A lone phenylalanine stands out among the charged and aliphatic side chains of this helical site. The target is an archaeal polymerase beta nucleotidyltransferase domain-containing protein, and the binder is an 82-residue minibinder. Every structure and binding verdict here comes from computation, not measurement.

Target sequence: MSLDYEKIVSNILKKEDYIILSYLFGSYARGDMNSLSDLDVGVLYASEIDSHRKYEHRLKLTGELAAACKINKIDIIDMEKSSVLLNYNIIKQGKILKSLDENKRIEFETMILSRYLDQKFHIERHNTLVLKSIASRGLV

Starting binder: NSLSPEEYQETLERIRKAFRKAMRELLEKYGPGPITEEMRRELDQHMQAAYQQAKKEKLDIPRVAFLELMYAIYMEEKEKAQ

Structure prediction before any mutation:
């Protein structure tokens, strides 16, 4: 039985005052999950919440999601502390579950994208120069 | 589906032109060297403003794709300035 996980998780997150932005990502967002898949949820907390409150909130939220979705494996990712690559994949391929402030969402996503694209552009420029070097040696 | 193909192209070109002008000014202000956090905040503000304008003008383009187009313009102008 396939539940509407996006709607279920969104409804639960709506009640969480400390979460300003959240995404469903991974296999559940793509619809290609299996019995071994984690339910992956990315969250951005309000700036004033401390680590202890984040930990307690994560435990509470994990239990609520597990019960509502009937899933053993819940992975709640603090996007503030996550890698640029993971965050880029979340914002590109994930589904928005909650956004309290559209301007803050755009600001956060723009920051992640610009940092990721710095890395991607540098890698692609390097690859282009390598290919041009090969071509200039007459191997094409 | 609110813009015709011609309106879509005209709108996108107007936004790209305005953004390119903003990037030239940004690079004149900070120089073409490695981006500082201060410069990145201004770059991000311009990218946000361009996206908001696109939404206002009903340019139906995925946000990630649009922002990637804007970032490519910044990189083009940065390379010209070096």
């Amino acid at each position: 039985m396939s539940l509407d996980y996006e709607k279920i998780v969104s409804n639960i997150l709506k009640k969480e005052d400390y979460i300003i932005l959240s995404y469903l990502f991974g296999s559940y967002a793509r619809g290609d999950m299996n019995s071994l898949s984690d339910l992956d949820v990315g969250v951005l907390y309000a700036s004033e919440i401390d680590s202890h409150r984040k930990y307690e909130h994560r435990l509470k939220l994990t239990g609520e999601l597990a019960a509502a979705c009937k899933i053993n494996k819940i992975d709640i990712i603090d996007m503030e502390k996550s890698s640029v690559l993971l965050n880029y994949n979340i914002i590109k391929q994930g589904k928005i579950l909650k956004s309290l402030d559209e301007n803050k969402r755009i600001e956060f996503e723009t920051m992640i994208l610009s940092r990721y694209l710095d890395q991607k552009f540098h890698i692609e420029r390097h690859n282009t120069l390598v290919l041009k070097s090969i071509a200039s040696r007459g191997l094409v | 589906n609110s813009l015709s193909p011609e309106e879509y192209q005209e709108t996108l070109e107007r936004i790209r032109k305005a953004f390119r002008k903003a990037m030239r000014e940004l690079l004149e202000k900070y120089g073409p060297g490695p981006i500082t956090e201060e410069m990145r905040r201004e770059l991000d503000q311009h990218m946000q403003a361009a996206y908001q304008q696109a939404k206002k003008e009903k340019l139906d383009i995925p946000r990630v794709a649009f922002l990637e187009l804007m970032y490519a313009i910044y990189m083009e102008e940065k390379e010209k300035a070096q």

The starting design cannot be placed reliably on the target. Each round alters the binder and is compared with the best design so far, on which it is built.

Q: Does changing arginine 40 to phenylalanine and leucine 67 to alanine undermine binding?

A: Yes, predicted binding falls, and both are dropped. Helix 2 loses a charge and helix 3 some hydrophobic bulk, but with neither design reliably placed, contacts offer no explanation.

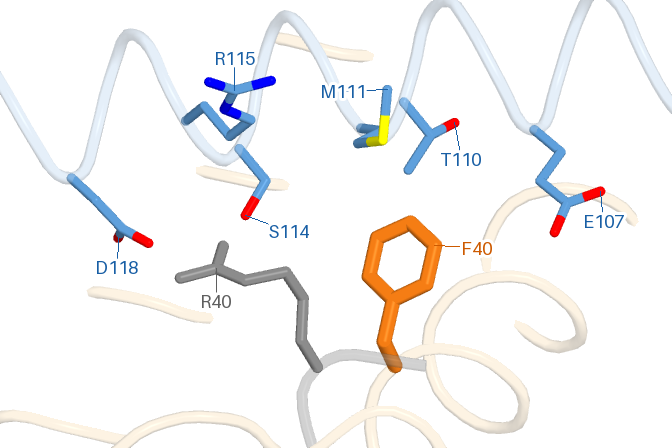
Arginine 40 to phenylalanine, old side chain gray and new orange, with target residues including Met111, Arg115 and Asp118 in blue. Here and below, any dashes link polar atoms that lie close in one sampled model; the discussion ignores those that don't recur across predictions.

Q: If leucine 67 to lysine were adopted, would it be worth keeping?

A: No, predicted binding declines. The placement remains uncertain, so we can only guess that this helix 3 position prefers a hydrophobic side chain to a charged one.

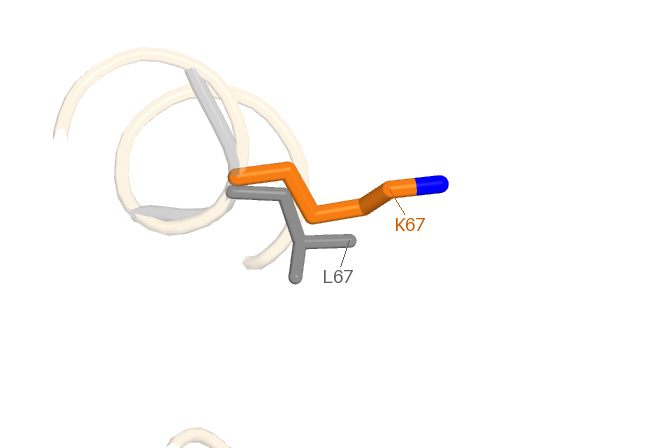
Leucine 67 to lysine, with the old binder overlaid on the new pose and no target residue near enough to draw.

Q: Before I order glutamate 79 to aspartate, does it hurt binding?

A: No, it is predicted to be essentially neutral, and Glu79 stays. Shortening this acid near the end of helix 3 leaves the binder's placement unresolved.

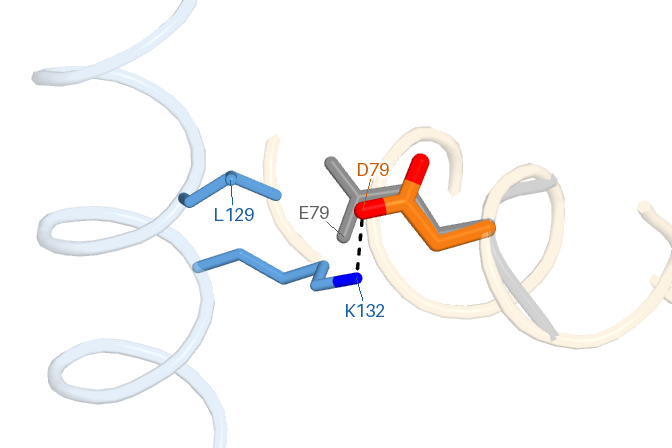
Glutamate 79 to aspartate near target Leu129 and Lys132, with the old binder overlaid on the new pose.

Q: Does methionine 75 to arginine weaken or strengthen the grip?

A: It strengthens the predicted grip and is carried forward. The binder now settles into a credible position, with Arg75 of helix 3 against target Phe121. Arginine's flat, charged tip can pair well with an aromatic ring, which may help.

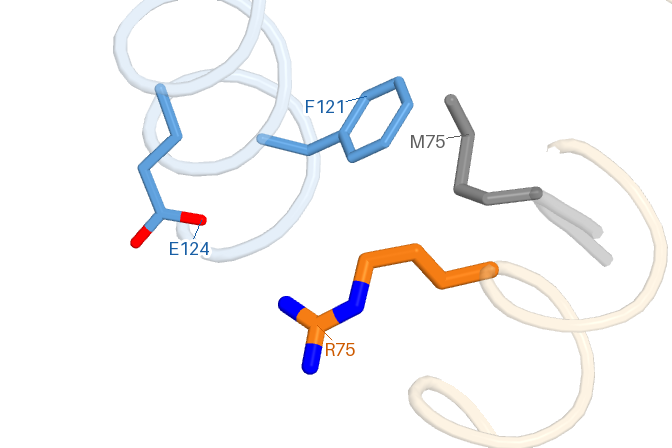
Methionine 75 to arginine, with target Phe121 and Glu124.

Q: Does changing aspartate 44 to asparagine and glutamine 48 to isoleucine undermine what the design already does well?

A: No, it builds on it with a large predicted gain, and both are kept. These helix 2 positions retain their target partners: residue 44 touches Thr110 and hydrogen-bonds to Ser114, while residue 48 lies against Ile106, Glu107 and Thr110. Binder Arg40 also gains contact with target Met111 and a hydrogen bond to the Ser114 backbone. Isoleucine plausibly suits the nonpolar surface of Ile106, and asparagine removes a charge from a face bearing several acids, but the credit cannot be divided.

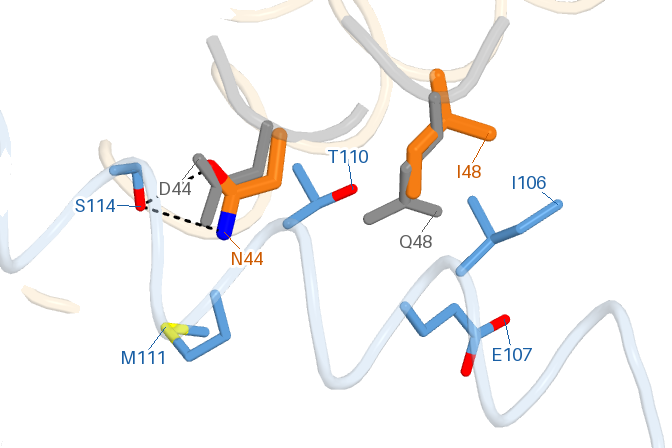
Glutamine 48 to isoleucine and aspartate 44 to asparagine, with target Ile106, Glu107, Thr110 and Ser114.

Q: If asparagine 44 to threonine and arginine 75 to methionine were adopted, would they be worth keeping?

A: No, predicted binding declines. Thr44 touches target Glu107 and Thr110 but misses the hydrogen bond to Ser114. Met75 still meets target Phe121, without the salt bridge to Asp118 that Arg75 makes in the best design so far. Binder Val64 and Tyr71 also lose contacts. Either substitution could be responsible.

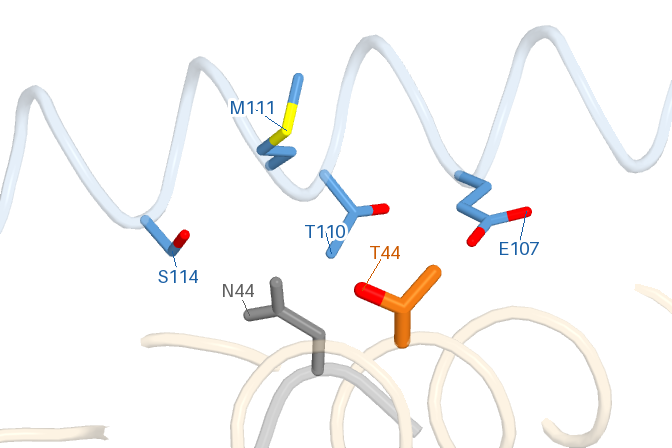
Asparagine 44 to threonine, with target Glu107, Thr110 and Ser114.

Q: Before arginine 16 to serine goes on the order sheet, does it hurt binding?

A: No, predicted binding holds level, and Arg16 stays. Neither side chain at this helix 1 position engages the target consistently. Binder Val64 slips off target Leu113 at no evident cost.

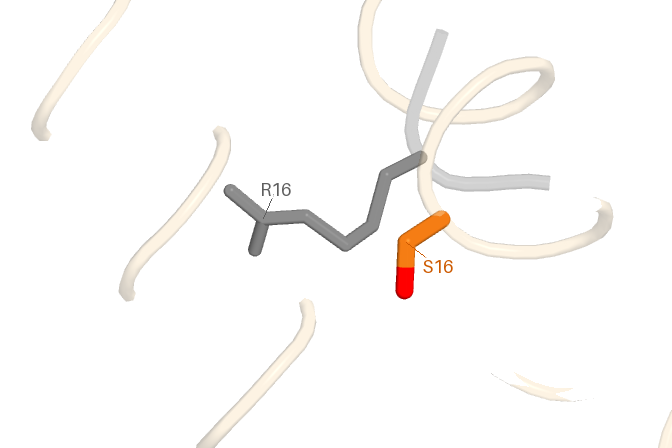
Arginine 16 to serine, with no target residue near enough to draw.

Q: Could you advise whether tyrosine 71 to alanine weakens or strengthens the grip?

A: It greatly weakens the predicted grip and is discarded. From helix 3, Tyr71 rests on target Ser114, Leu117 and Asp118, hydrogen-bonding to both the backbone and side chain of Asp118. Alanine keeps only Leu117. Binder Val64 also loses target Leu113, and binder Glu68 loses Leu117. Tyrosine appears to be an anchor, combining a broad ring with a hydrogen-bonding hydroxyl.

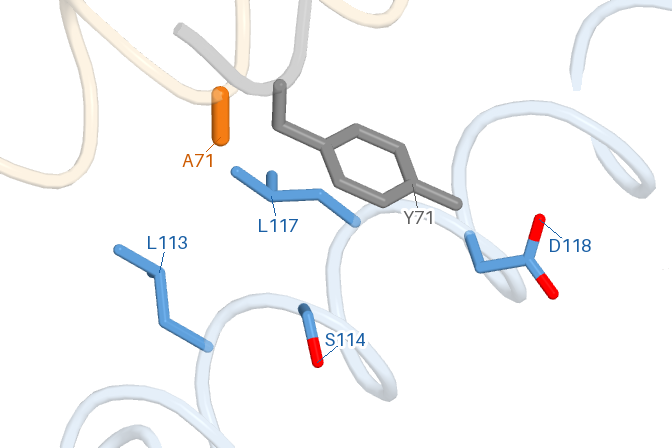
Tyrosine 71 to alanine, with target Ser114, Leu117 and Asp118.

Q: Does arginine 40 to glutamate undermine the best design so far?

A: Yes, severely in the prediction, so Arg40 stays. This arginine touches target Met111 and Arg115, hydrogen-bonds to the Ser114 backbone and forms a salt bridge with Asp118. Glutamate turns the like-charge encounter with Arg115 into a salt bridge but gives up the other partners. Binder Glu37 also loses its own bridge to Arg115, and binder Tyr71 its bond to the Asp118 backbone. Arginine's network seems to outweigh one unfavorable neighbor.

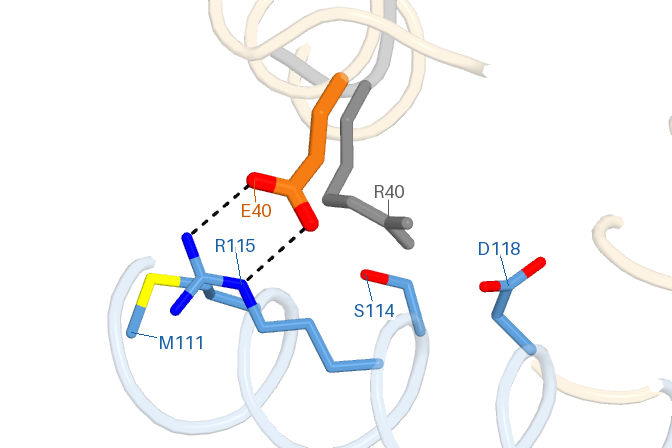
Arginine 40 to glutamate, with target Met111, Ser114, Arg115 and Asp118.

Q: If lysine 58 to glycine were adopted, would it be worth keeping?

A: Not especially; predicted binding barely changes, and Lys58 stays. This loop position has no lasting hold on the target with either residue. Binder Met47 loses touch with target Thr110, apparently harmlessly.

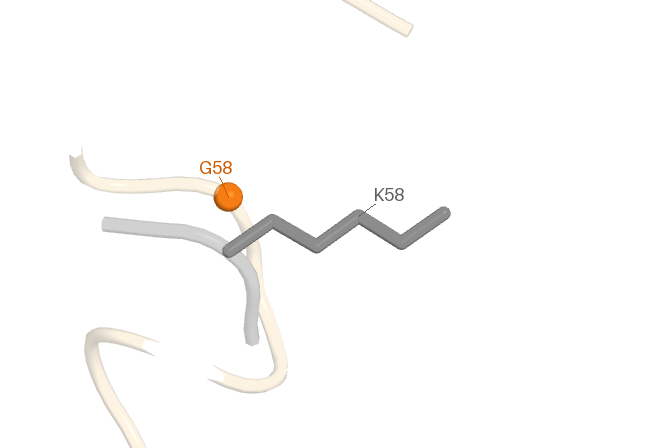
Lysine 58 to glycine, with no target residue near enough to draw.

Q: Before I order asparagine 44 to aspartate with valine 64 to phenylalanine, does the pair hurt binding?

A: No, it is predicted to be about neutral and is not adopted. Asp44 keeps target Thr110 and Ser114. On helix 3, the larger Phe64 trades target Leu113 for Ile91, Lys92 and Glu109. Meanwhile, binder Arg40 loses target Met111 and the Ser114 backbone, and binder Glu68 its hydrogen bond to target Tyr88. Gains and losses may cancel, or both substitutions may matter little.

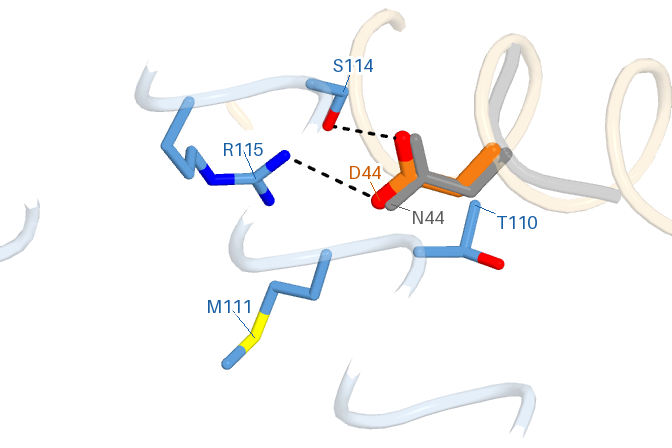
Asparagine 44 to aspartate, with target Thr110, Met111, Ser114 and Arg115.

Q: Does changing arginine 40 to serine and methionine 47 to serine weaken or strengthen the grip?

A: It weakens the predicted grip sharply, and both are dropped. The binder no longer has a dependable position. Serine is probably too short to replace either Arg40's network or Met47's contact with target Thr110, though their shares of the loss are unknown.

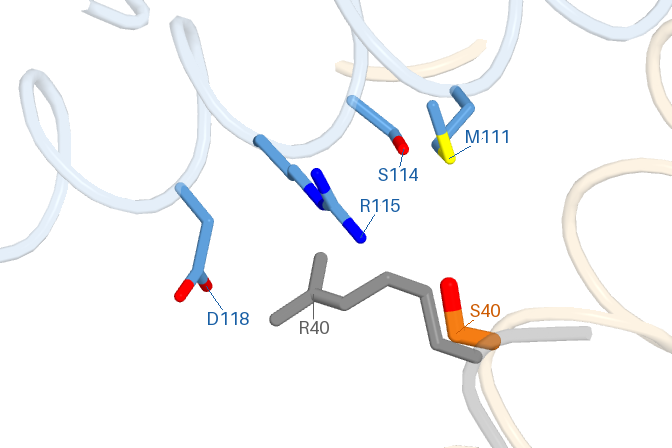
Arginine 40 to serine, with target Met111, Ser114, Arg115 and Asp118.

Q: Does glutamate 68 to lysine undermine what the design already does well?

A: No, it keeps pace in the prediction, and Glu68 stays. On helix 3, lysine loses the salt bridge with target Lys92 but still hydrogen-bonds to Tyr88 and lies along Leu113 and Leu117. Binder Met47 and Arg63 shed some packing too. Tolerating a charge reversal suggests that reach and hydrogen bonding matter more here than charge.

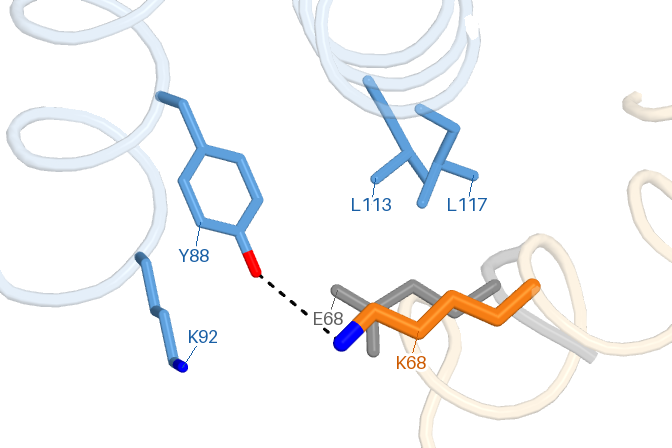
Glutamate 68 to lysine, with target Tyr88, Lys92, Leu113 and Leu117.

Q: If glutamate 79 to glutamine were adopted, would it be worth keeping?

A: Not especially; predicted binding is about the same, so Glu79 stays. The neutral amide gives up a salt bridge with target Arg125, and binder Val64 loses target Leu113. That bridge lies at the interface's edge, where water may compete for both charges.

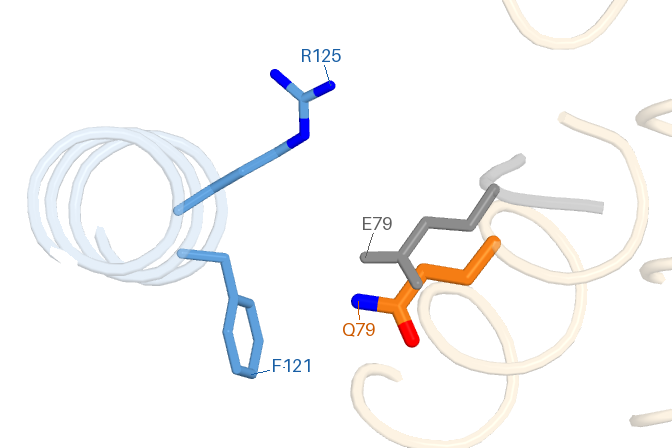
Glutamate 79 to glutamine, with target Phe121 and Arg125.

Q: Before arginine 63 to lysine goes on the order sheet, does it hurt binding?

A: No, it is predicted to help and is carried forward. Both helix 3 side chains touch target Ile106, form a salt bridge with Glu109 and sit near the like charge of Arg105. Lysine merely stops packing against Glu109, so the contacts do not explain the gain.

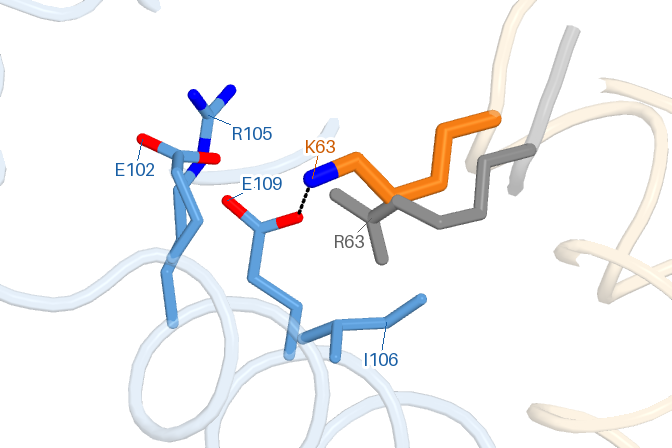
Arginine 63 to lysine, with target Glu102, Arg105, Ile106 and Glu109.

Q: Could you advise whether isoleucine 48 to leucine with glutamate 68 to tryptophan weakens or strengthens the grip?

A: The pair weakens the predicted grip greatly and is discarded. The binder's placement becomes unreliable. Tryptophan may crowd the space by target Tyr88, Lys92 and Leu113 where glutamate fits, or leucine's different branching may suit Ile106, Glu107 and Thr110 poorly. Neither is tested alone.

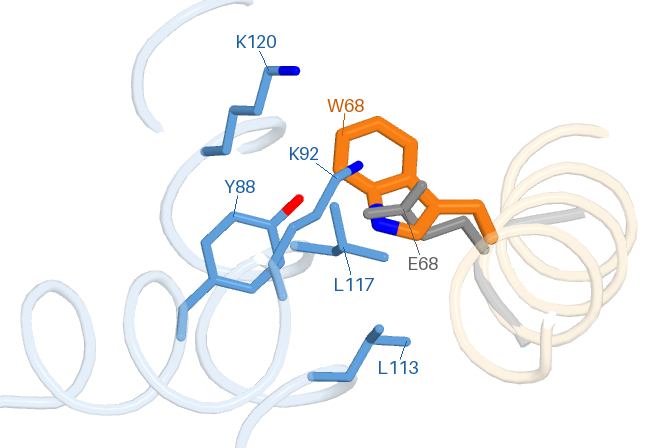
Glutamate 68 to tryptophan near target Tyr88, Lys92, Leu113 and Leu117, with the variant overlaid on the earlier pose.

Q: Does methionine 47 to leucine undermine the best design so far?

A: Yes, predicted binding drops, and Met47 stays. Both helix 2 side chains touch target Thr110. With leucine, however, binder Tyr51 loses target Ile106, and binder Tyr71 moves a hydrogen bond from the backbone of target Asp118 to that of Ser114. The branched side chain may seat the helices differently from flexible methionine.

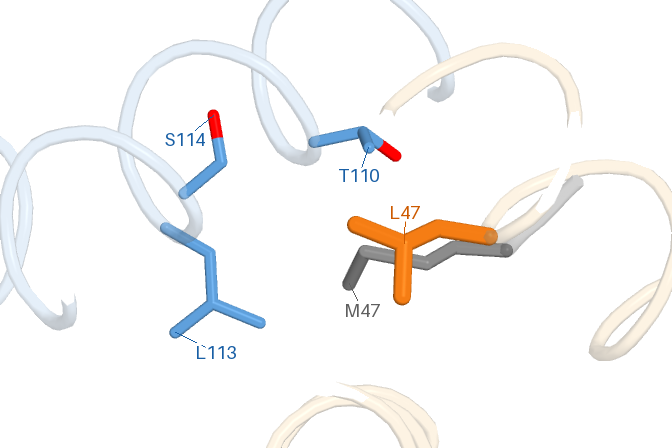
Methionine 47 to leucine, with target Thr110, Leu113 and Ser114.

Q: If asparagine 44 to tyrosine were adopted, would it be worth keeping?

A: No, predicted binding declines steeply, and the binder can no longer be placed with confidence. Asn44 fits against target Thr110 and hydrogen-bonds to Ser114, in a space probably too tight for an aromatic ring.

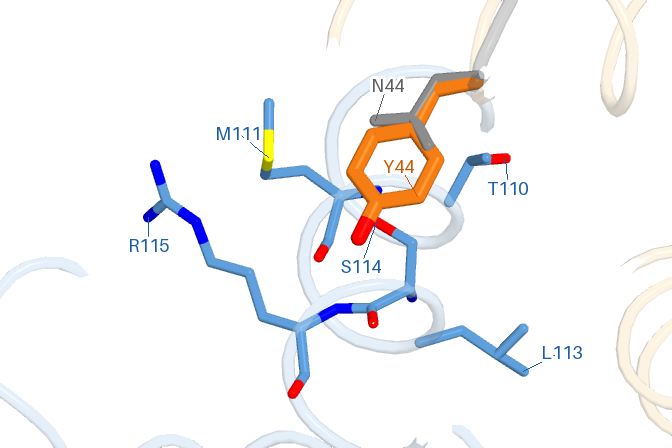
Asparagine 44 to tyrosine near target Thr110, Met111 and Ser114, with the variant overlaid on the earlier pose.

The best design overall carries aspartate 44 to asparagine, glutamine 48 to isoleucine, arginine 63 to lysine and methionine 75 to arginine. It has a confidently modelled interface and far better predicted binding than the start.

Final binder: NSLSPEEYQETLERIRKAFRKAMRELLEKYGPGPITEEMRRELNQHMIAAYQQAKKEKLDIPKVAFLELMYAIYREEKEKAQ

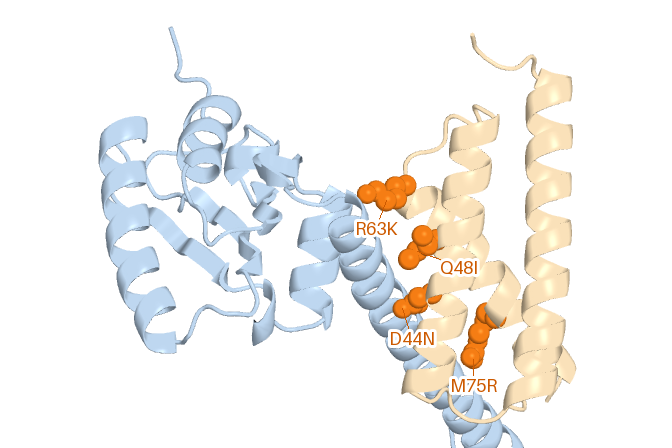
The final complex, target pale blue and binder pale orange, with side chains that differ from the start as orange spheres.

The predictions favor a binder that lays helices 2 and 3 along the target's surface from Ile106 to Phe121. The clearest anchors are binder Tyr71 and Arg40, which both engage target Ser114 and Asp118. On helix 2, the preference is for a compact hydrogen-bonding residue at 44, flexible methionine at 47 beside target Thr110, and probably isoleucine at 48, which joins binder Tyr51 against target Ile106.

On helix 3, the predictions favor lysine at 63 by target Glu109 and arginine at 75 by target Phe121. Binder Val64 and Leu67 cover target Leu113, while position 68 accepts a long polar side chain of either charge reaching target Tyr88. Positions 16, 58 and 79 tolerate the substitutions tried. The predictions argue against shrinking Tyr71, reversing Arg40's charge, branching at 47, and adding bulk at 44 or possibly 68.